Mutating a minibinder against UbiE

The target was the ubiquinone/menaquinone biosynthesis C-methyltransferase UbiE: MNTASDKSIAGQAVYSKKVLSFYDLWVLGISNSLIWKCRTKKILHWMNQSLTANHLDVGVGTGFYLEHCTFPATDVRLGILDLNSNSLEVTAKRASRYTPEVYQADILQPLPEQSQKFDSVSLNYLLHCLPGNLETKATLFDHLAPWLNPGATISGSTILQAGVPRSFVAKRLMHVYNQKQIFSNASDNLDALQSQLSSRYTDVELEVIGCVALFRAHCNPH

The starting design was a 65-residue minibinder: GLKDLLEKFIDAYVEMEAVFYRPRSYHNKDSDDDLVEEIKKQLKKFIKVLKELLKALKKLDKKKQ

In silico complex, binder last:
């Protein structure tokens, strides 16, 4: 158990709706807007542009994005994948209107066989919590490949150390969060992210907002 | 000075977010209530630091006259 999911708020305990509301306000509201300089609505917008009606969310956290995103259809197949069973439980409840398929797995390890592949996958705020450098972290994309249909859309967001602007406060908080293992992004930089995506996917798009890189790419259509 | 206040801001912010990531004792039957009280405590500390920062910024504007 060496993934970022072990350190998430959902991984510590099942919290009441009041506690989740404080978490959403503080982490997703204040930190994103004031510290990382990337409003959560920007991440939601990027996600909404990338969703299909056959979607997998990896690294689900508290389920915030799945609760507030807008799928392009009324009949949606949703899968959720996380190492932490508490994160999956909280998220399955928040996204219960989609009756999500629940997959407990470590994305940094090979995944079980999946006969019904997905057309889109999202990885929001996952990479900066995974151990290693981006080359090592990007093995998760290799593990996802058998679960994705040709031409599938990959999208996500991550907080970077380099290749992005960082305020004094952002630099100090990133340092402390890495020391406390809340983050594991000391080696994460924009050029490395670009390289790992481009080596695997076509039509790679990267947008930097504050300290956050938003990415989108497509699996080979063949 | 202002640098000292920014260090206090960092410390308060870290302590506030740490509440969400601390291991919790299994034996605590009122763990949500304890967590809410800890959140209130840390939020009050954070608000105090923000007020001190605002005062310091207002003094900087006056000194430029």
């Amino acid at each position: 158990m060496n993934t970022a999911s072990d350190k998430s708020i959902a991984g510590q305990a099942v919290y009441s709706k009041k506690v989740l509301s404080f978490y959403d306000l503080w982490v997703l509201g204040i930190s994103n807007s004031l510290i990382w300089k990337c409003r959560t609505k920007k991440i939601l917008h990027w996600m909404n542009q990338s969703l299909t009606a056959n979607h997998l969310d990896v690294g689900v956290g508290t389920g915030f994005y799945l609760e507030h995103c807008t799928f392009p259809a009324t009949d949606v197949r949703l899968g959720i994948l996380d190492l932490n069973s508490n994160s999956l439980e909280v998220t399955a409840k928040r996204a219960s209107r989609y009756t999500p398929e629940v997959y407990q797995a470590d994305i940094l390890q090979p995944l079980p066989e999946q006969s019904q592949k997905f057309d889109s996958v999202s990885l929001n705020y996952l990479l900066h919590c995974l151990p290693g450098n981006l080359e090592t972290k990007a093995t998760l994309f290799d593990h996802l490949a058998p679960w994705l249909n040709p031409g599938a859309t990959i999208s996500g967001s991550t907080i970077l150390q380099a290749g992005v602007p960082r305020s004094f406060v952002a630099k100090r908080l990133m340092h402390v969060y890495n020391q406390k293992q809340i983050f594991s992004n000391a080696s994460d930089n924009l050029d490395a992210l670009q390289s790992q995506l481009s080596s695997r996917y076509t039509d790679v798009e990267l947008e930097v907002i504050g300290c956050v890189a938003l990415f989108r790419a497509h699996c080979n259509p063949h | 000075g202002l640098k000292d206040l920014l260090e206090k801001f960092i410390d308060a912010y870290v302590e506030m977010e740490a509440v969400f990531y601390r291991p919790r004792s299994y034996h605590n039957k009122d763990s949500d209530d304890d967590l809410v009280e800890e959140i209130k405590k840390q939020l009050k500390k954070f608000i105090k630091v923000l007020k001190e920062l605002l005062k310091a910024l207002k003094k900087l504007d006056k000194k430029k006259q």

All structures and binding outcomes described here were computed, not measured.

Bearing F20L in its first helix and L43F in its second, the binder was predicted to bind about as strongly as the starting design. Neither could be placed reliably on UbiE, so there were no contacts to compare, and the starting design remained the current lead.

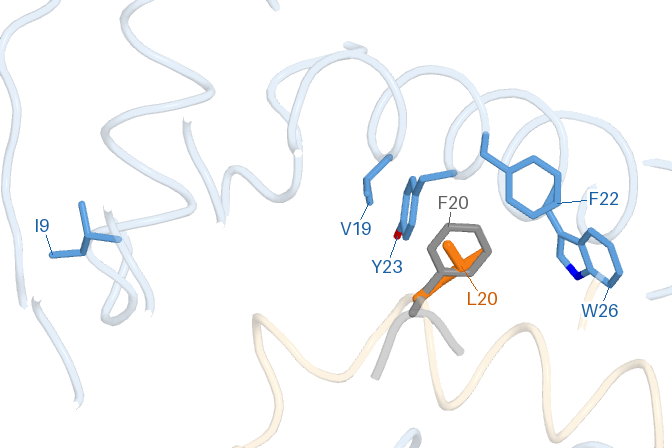
F20L is shown near target Phe22, Tyr23 and Trp26, with the old side chain gray, the new one orange and target residues blue. Throughout, dashed lines are the polar contacts of just the one model drawn; a bond that most other predictions lack is treated as absent in the text.

With P23M, R24N and N28F included, the binder tracked the current lead closely in predicted binding. These mutations, at the end of the first helix and in the following loop, still left its position on the target uncertain and were set aside.

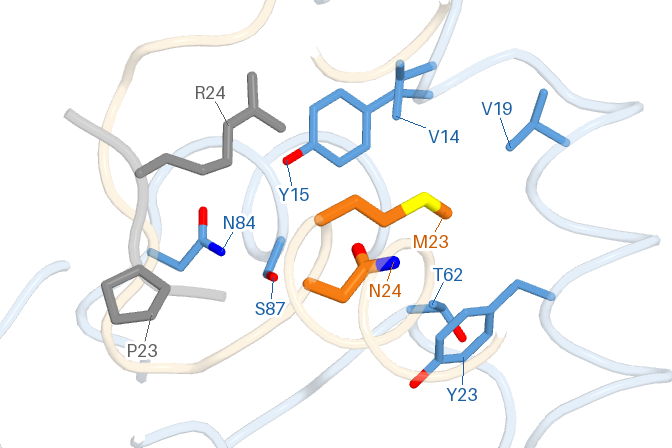
P23M and R24N are shown near target Tyr15, Tyr23 and Asn84, with the old and new binders superimposed.

As far as predicted binding went, V14S with Y26P was highly beneficial, and this mutant became the current lead. The binder now had a defined position, with its Ser14, in the first helix, against target Val176 and Tyr177. Its Pro26, in the loop, made no consistent contact. A small serine may have let the helix settle where branched valine could not, while proline may have restricted the loop, but this mutant could not separate the two effects.

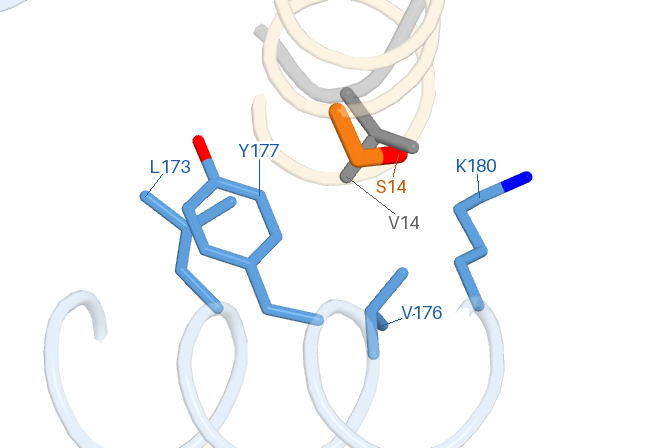
V14S is shown beside target Leu173, Val176, Tyr177 and Lys180.

F20L and N28F were tried next, and modelled binding rose. Binder Phe20 had rested on target Phe22 and Tyr23. Leucine kept both, reached target Trp26 and made a backbone hydrogen bond to target Tyr15, perhaps fitting among these aromatics more easily than another rigid ring. In the loop, binder Phe28 met target Val14, whereas the asparagine had had no regular partner. Binder Ser14 also picked up target Lys180. Both mutations were kept.

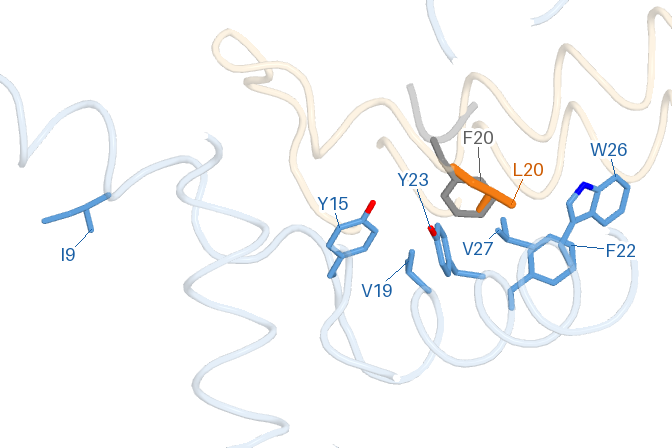
F20L is shown among target Tyr15, Phe22, Tyr23, Trp26 and Val27.

The I10L and M16W mutant showed greatly reduced predicted binding and was dropped. In the first helix, binder Ile10 had touched target Val169, Arg172 and Leu173, and leucine lost the last of these. Binder Met16 had spanned target Phe22 and Trp26, but tryptophan reached only Trp26. Binder Tyr13 also came away from target Ile30, so the bulky indole, the altered branching at position 10, or both may have disturbed how the helix lay.

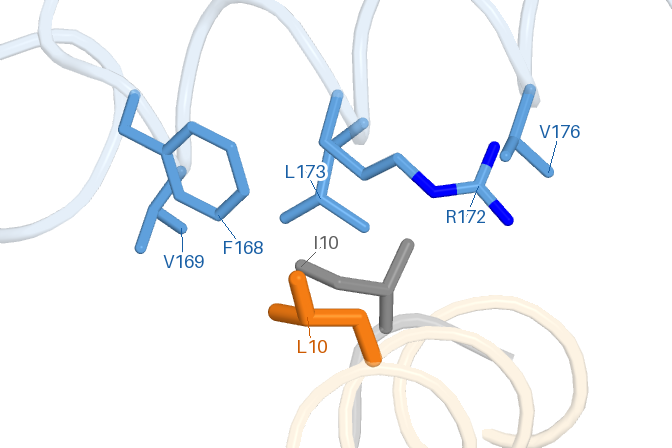
I10L is shown beside target Val169, Arg172 and Leu173.

Computationally, the binder carrying M16L, P23M and R24N bound favorably compared with the current lead, and replaced it. Binder Leu16 preserved the contacts with target Phe22 and Trp26. Binder Asn24, like the arginine before it, touched target Gly61 and hydrogen-bonded to target Tyr23 and Asn84.

The clearest difference was at binder position 23. Proline had lain against target Val14 and Tyr15, whereas methionine extended across Tyr15, Val19 and Tyr23. Its backbone kept a hydrogen bond to target Asn84 and exchanged one to Asn86 for one to Tyr15. A long, flexible, nonpolar side chain plausibly suited that patch, although binder Glu17 also gained a hydrogen bond to target Ser31, and no single mutation could be credited.

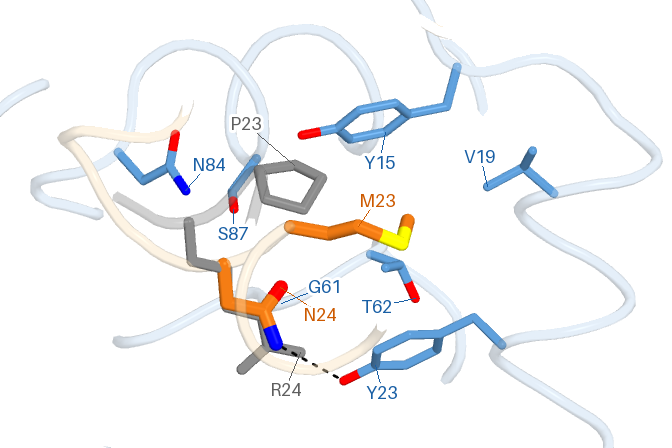
P23M and R24N are shown with target Tyr15, Val19, Tyr23, Gly61 and Asn84.

Bearing E17T, D32F and I39V, the binder was predicted to bind far less strongly, and the mutant was discarded. Binder Glu17 had lain against target Trp26 and Tyr177 while hydrogen-bonding to Ser31 and Tyr177. The shorter threonine kept only the bond to Tyr177. In the second helix, binder Asp32 had hydrogen-bonded to both the side chain and backbone of target Ser16. Phenylalanine gave up those bonds and added a contact with target Val19. Binder Val39 still touched target Phe22, as isoleucine had. The lost polar anchors seemed the likeliest explanation.

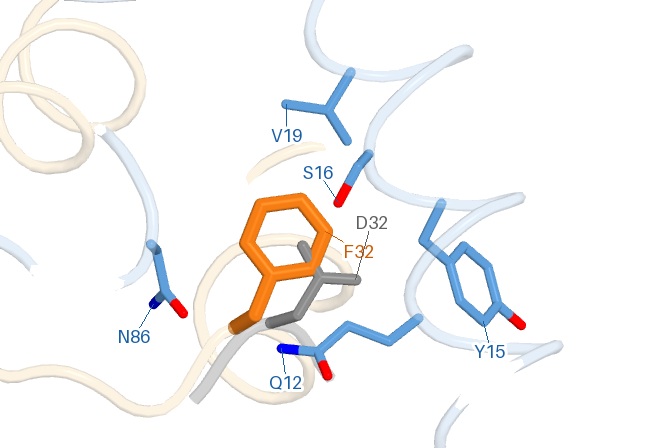
D32F is shown near target Tyr15, Ser16 and Val19, with the old and new binders superimposed.

With A18I, D30L and V36K included, the binder was expected to outbind the current lead, and all three were carried forward. Binder Ala18 had only grazed target Lys180 and Ile182, while isoleucine packed against both and against Tyr177, apparently filling spare room beside the first helix. In the second helix, binder Lys36 lay against target Val19, which valine had scarcely reached. Loop position 30 had no lasting contact either way. The gain came despite the loss of a salt bridge between binder Glu15 and target Lys180.

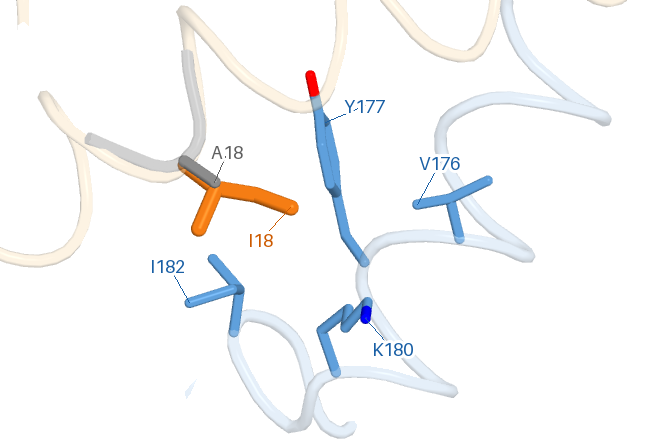
A18I is shown with target Val176, Tyr177, Lys180 and Ile182.

For predicted binding, S25N with P26Y was neutral, and the current lead stood. Binder position 25 bonded to target Asn84 through its backbone, which either residue could supply. Binder Pro26 by now touched target Leu83 and Asn84, and tyrosine retained only Leu83. That the original tyrosine could return with little effect suggested that V14S had mattered more in the earlier pair, though the surrounding sequence had since changed.

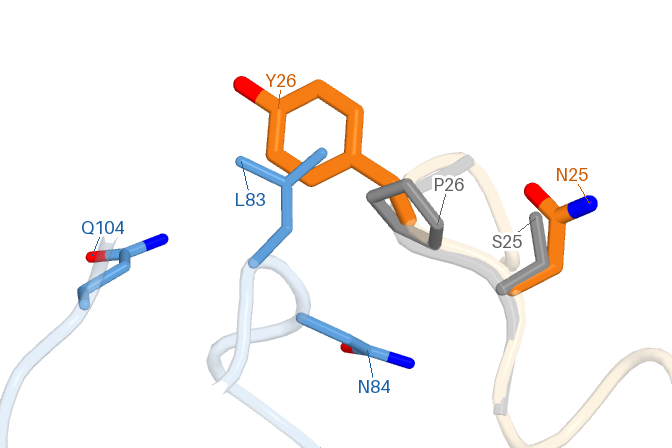
S25N and P26Y are shown near target Leu83, Asn84 and Gln104.

When L16F, R22M and I39Y were tried, modelled binding dropped sharply, and none was kept. Binder Leu16 and Ile39 had met target Phe22 from separate helices, with Leu16 also on target Trp26, and binder Arg22 had leaned on target Ile182. The mutant could not be placed with confidence, so its contacts were unknown. Two larger rings crowding around target Phe22 was one possible cause.

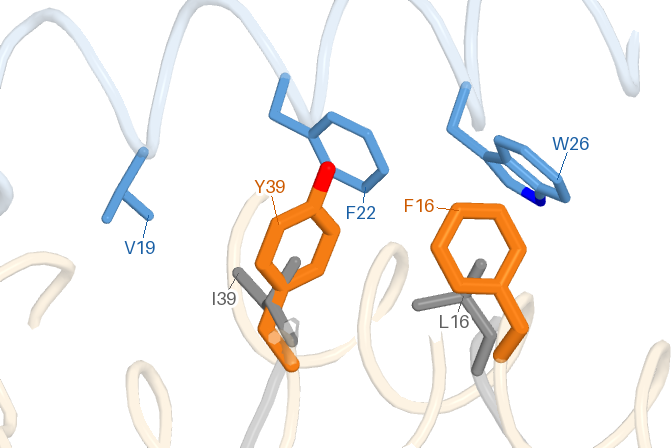
L16F and I39Y are shown near target Val19, Phe22 and Trp26, with the old and new binders superimposed.

The Y21F, N24V and E38L mutant showed essentially unchanged predicted binding and was not adopted. Binder Phe21 sat among target Val27, Tyr177, Ile182 and Phe183 just as tyrosine had, suggesting that the hydroxyl was dispensable. Binder Val24 lost the hydrogen bond to target Tyr23 but kept the Gly61 contact and the backbone bond to Asn84. Position 38, in the binder's second helix, did not consistently meet the target with either residue.

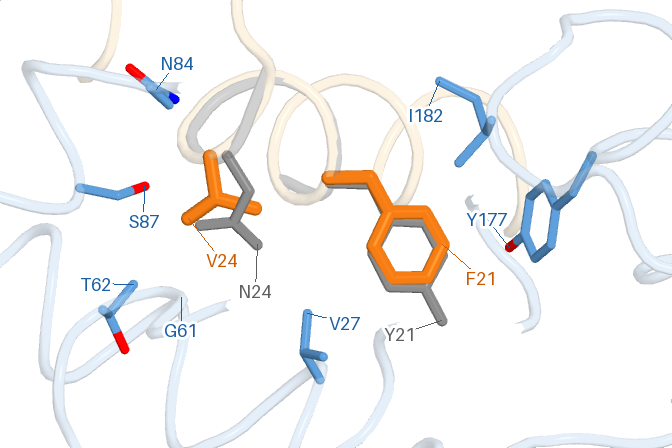
Y21F and N24V are shown with target Val27, Gly61, Asn84, Tyr177 and Ile182.

Computationally, the binder carrying L6I and E7Y bound comparably to the current lead, which was retained. Early in the first helix, binder Ile6 only brushed target Phe168, where leucine had made fuller contact. Binder Tyr7 replaced the glutamate's salt bridge to target Arg172 with packing against Arg172 and Phe168, and binder Ile10 gained target Phe168 and Leu173. The gains and losses may simply have cancelled.

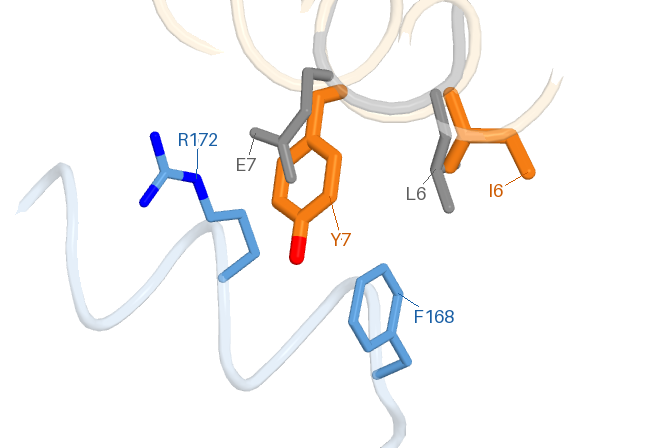
L6I and E7Y are shown beside target Phe168 and Arg172.

Bearing L20F, S25K and L43Q, the binder was predicted to bind much more weakly, so the current lead stayed. Binder Leu20 had nestled among target Phe22, Tyr23, Trp26 and Val27, but phenylalanine reached only Val19 and Tyr23. The binder shifted, and its Tyr13 left target Trp26 and Ile30. Binder Lys25 lacked the serine's backbone bond to target Asn84, and binder Gln43 put a polar side chain against target Phe22 in place of leucine. This fitted a preference for leucine at position 20, though all three mutations could have contributed.

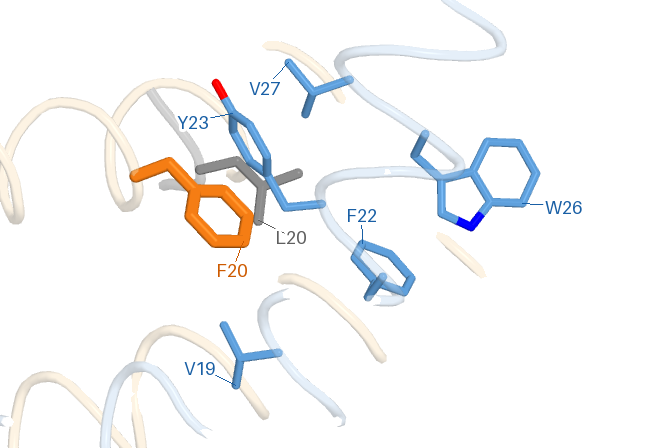
L20F is shown among target Val19, Phe22, Tyr23, Trp26 and Val27.

As far as predicted binding went, S14R with I18L was severely detrimental, and the pair was rejected. Binder Ser14 had sat against target Val176 and Tyr177, and binder Ile18, a turn along, against target Tyr177, Lys180 and Ile182. The mutant had no dependable binding geometry to inspect. Arginine may have been too large for the serine's place, or leucine the wrong shape for the isoleucine's.

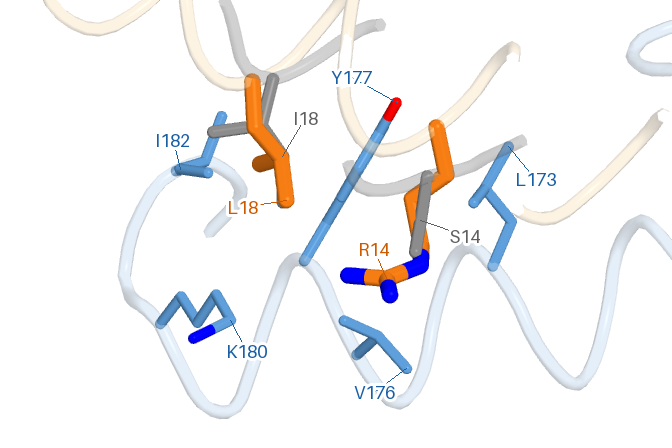
S14R and I18L are shown near target Val176, Tyr177, Lys180 and Ile182.

S14T, E17K and Y21E were tried together, and modelled binding fell steeply, leaving the current lead in place. Again no reliable placement emerged, so only the old contacts offered clues. Threonine restored a branched side chain beside target Val176, lysine reversed the charge that had paired with the hydroxyls of target Ser31 and Tyr177, and glutamate replaced a ring lying against target Val27, Ile182 and Phe183. Any of these could have been costly.

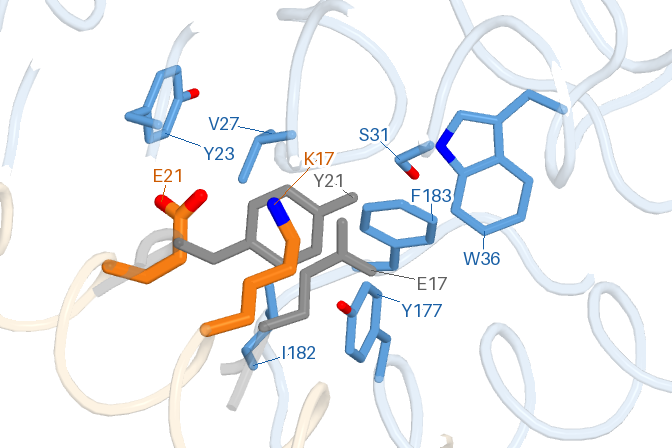
E17K and Y21E are shown near target Val27, Ser31, Tyr177, Ile182 and Phe183.

The best design overall, predicted to bind far better than the start, carried V14S, M16L, A18I, F20L, P23M, R24N, Y26P, N28F, D30L and V36K: GLKDLLEKFIDAYSELEIVLYRMNSPHFKLSDDDLKEEIKKQLKKFIKVLKELLKALKKLDKKKQ

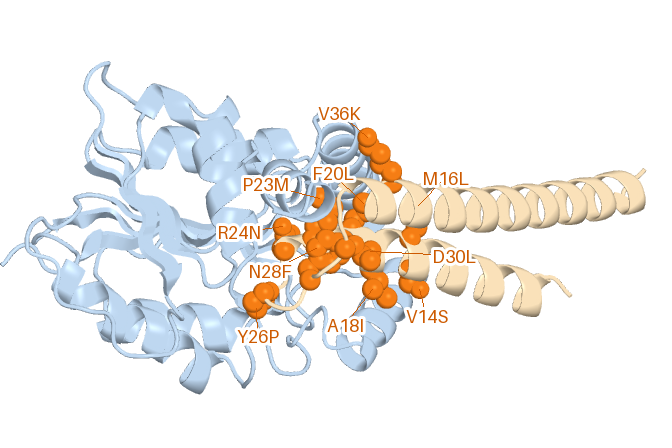
The final complex is shown with the target pale blue, the binder pale orange and side chains that differ from the start as orange spheres.

The predictions favored a binder whose first helix carried most of the interface. Facing the target's Tyr15, Val19, Phe22, Tyr23 and Trp26, they favored nonpolar, nonaromatic side chains: binder Leu16, Leu20 and Met23, supported by Ile39 and Leu43 from the second helix. Around target Tyr177 and Ile182, they favored a small serine at binder position 14, isoleucine at 18 and an aromatic ring at 21, with binder Ile10 and Tyr13 extending the packing along the helix. The preferred polar anchors were binder Glu17 to target Ser31 and Tyr177, binder Asp32 to target Ser16, and the backbone of binder residues 23 to 25 to target Asn84.

Binder positions 6, 7, 24, 26 and 38 tolerated the alternatives tried. Because mutations always came in groups, what to avoid remained an inference, but the predictions disfavored aromatic bulk at binder positions 16, 20 and 39, branched or long side chains at 14, a charge at 21, and loss of the carboxylates at 17 and 32.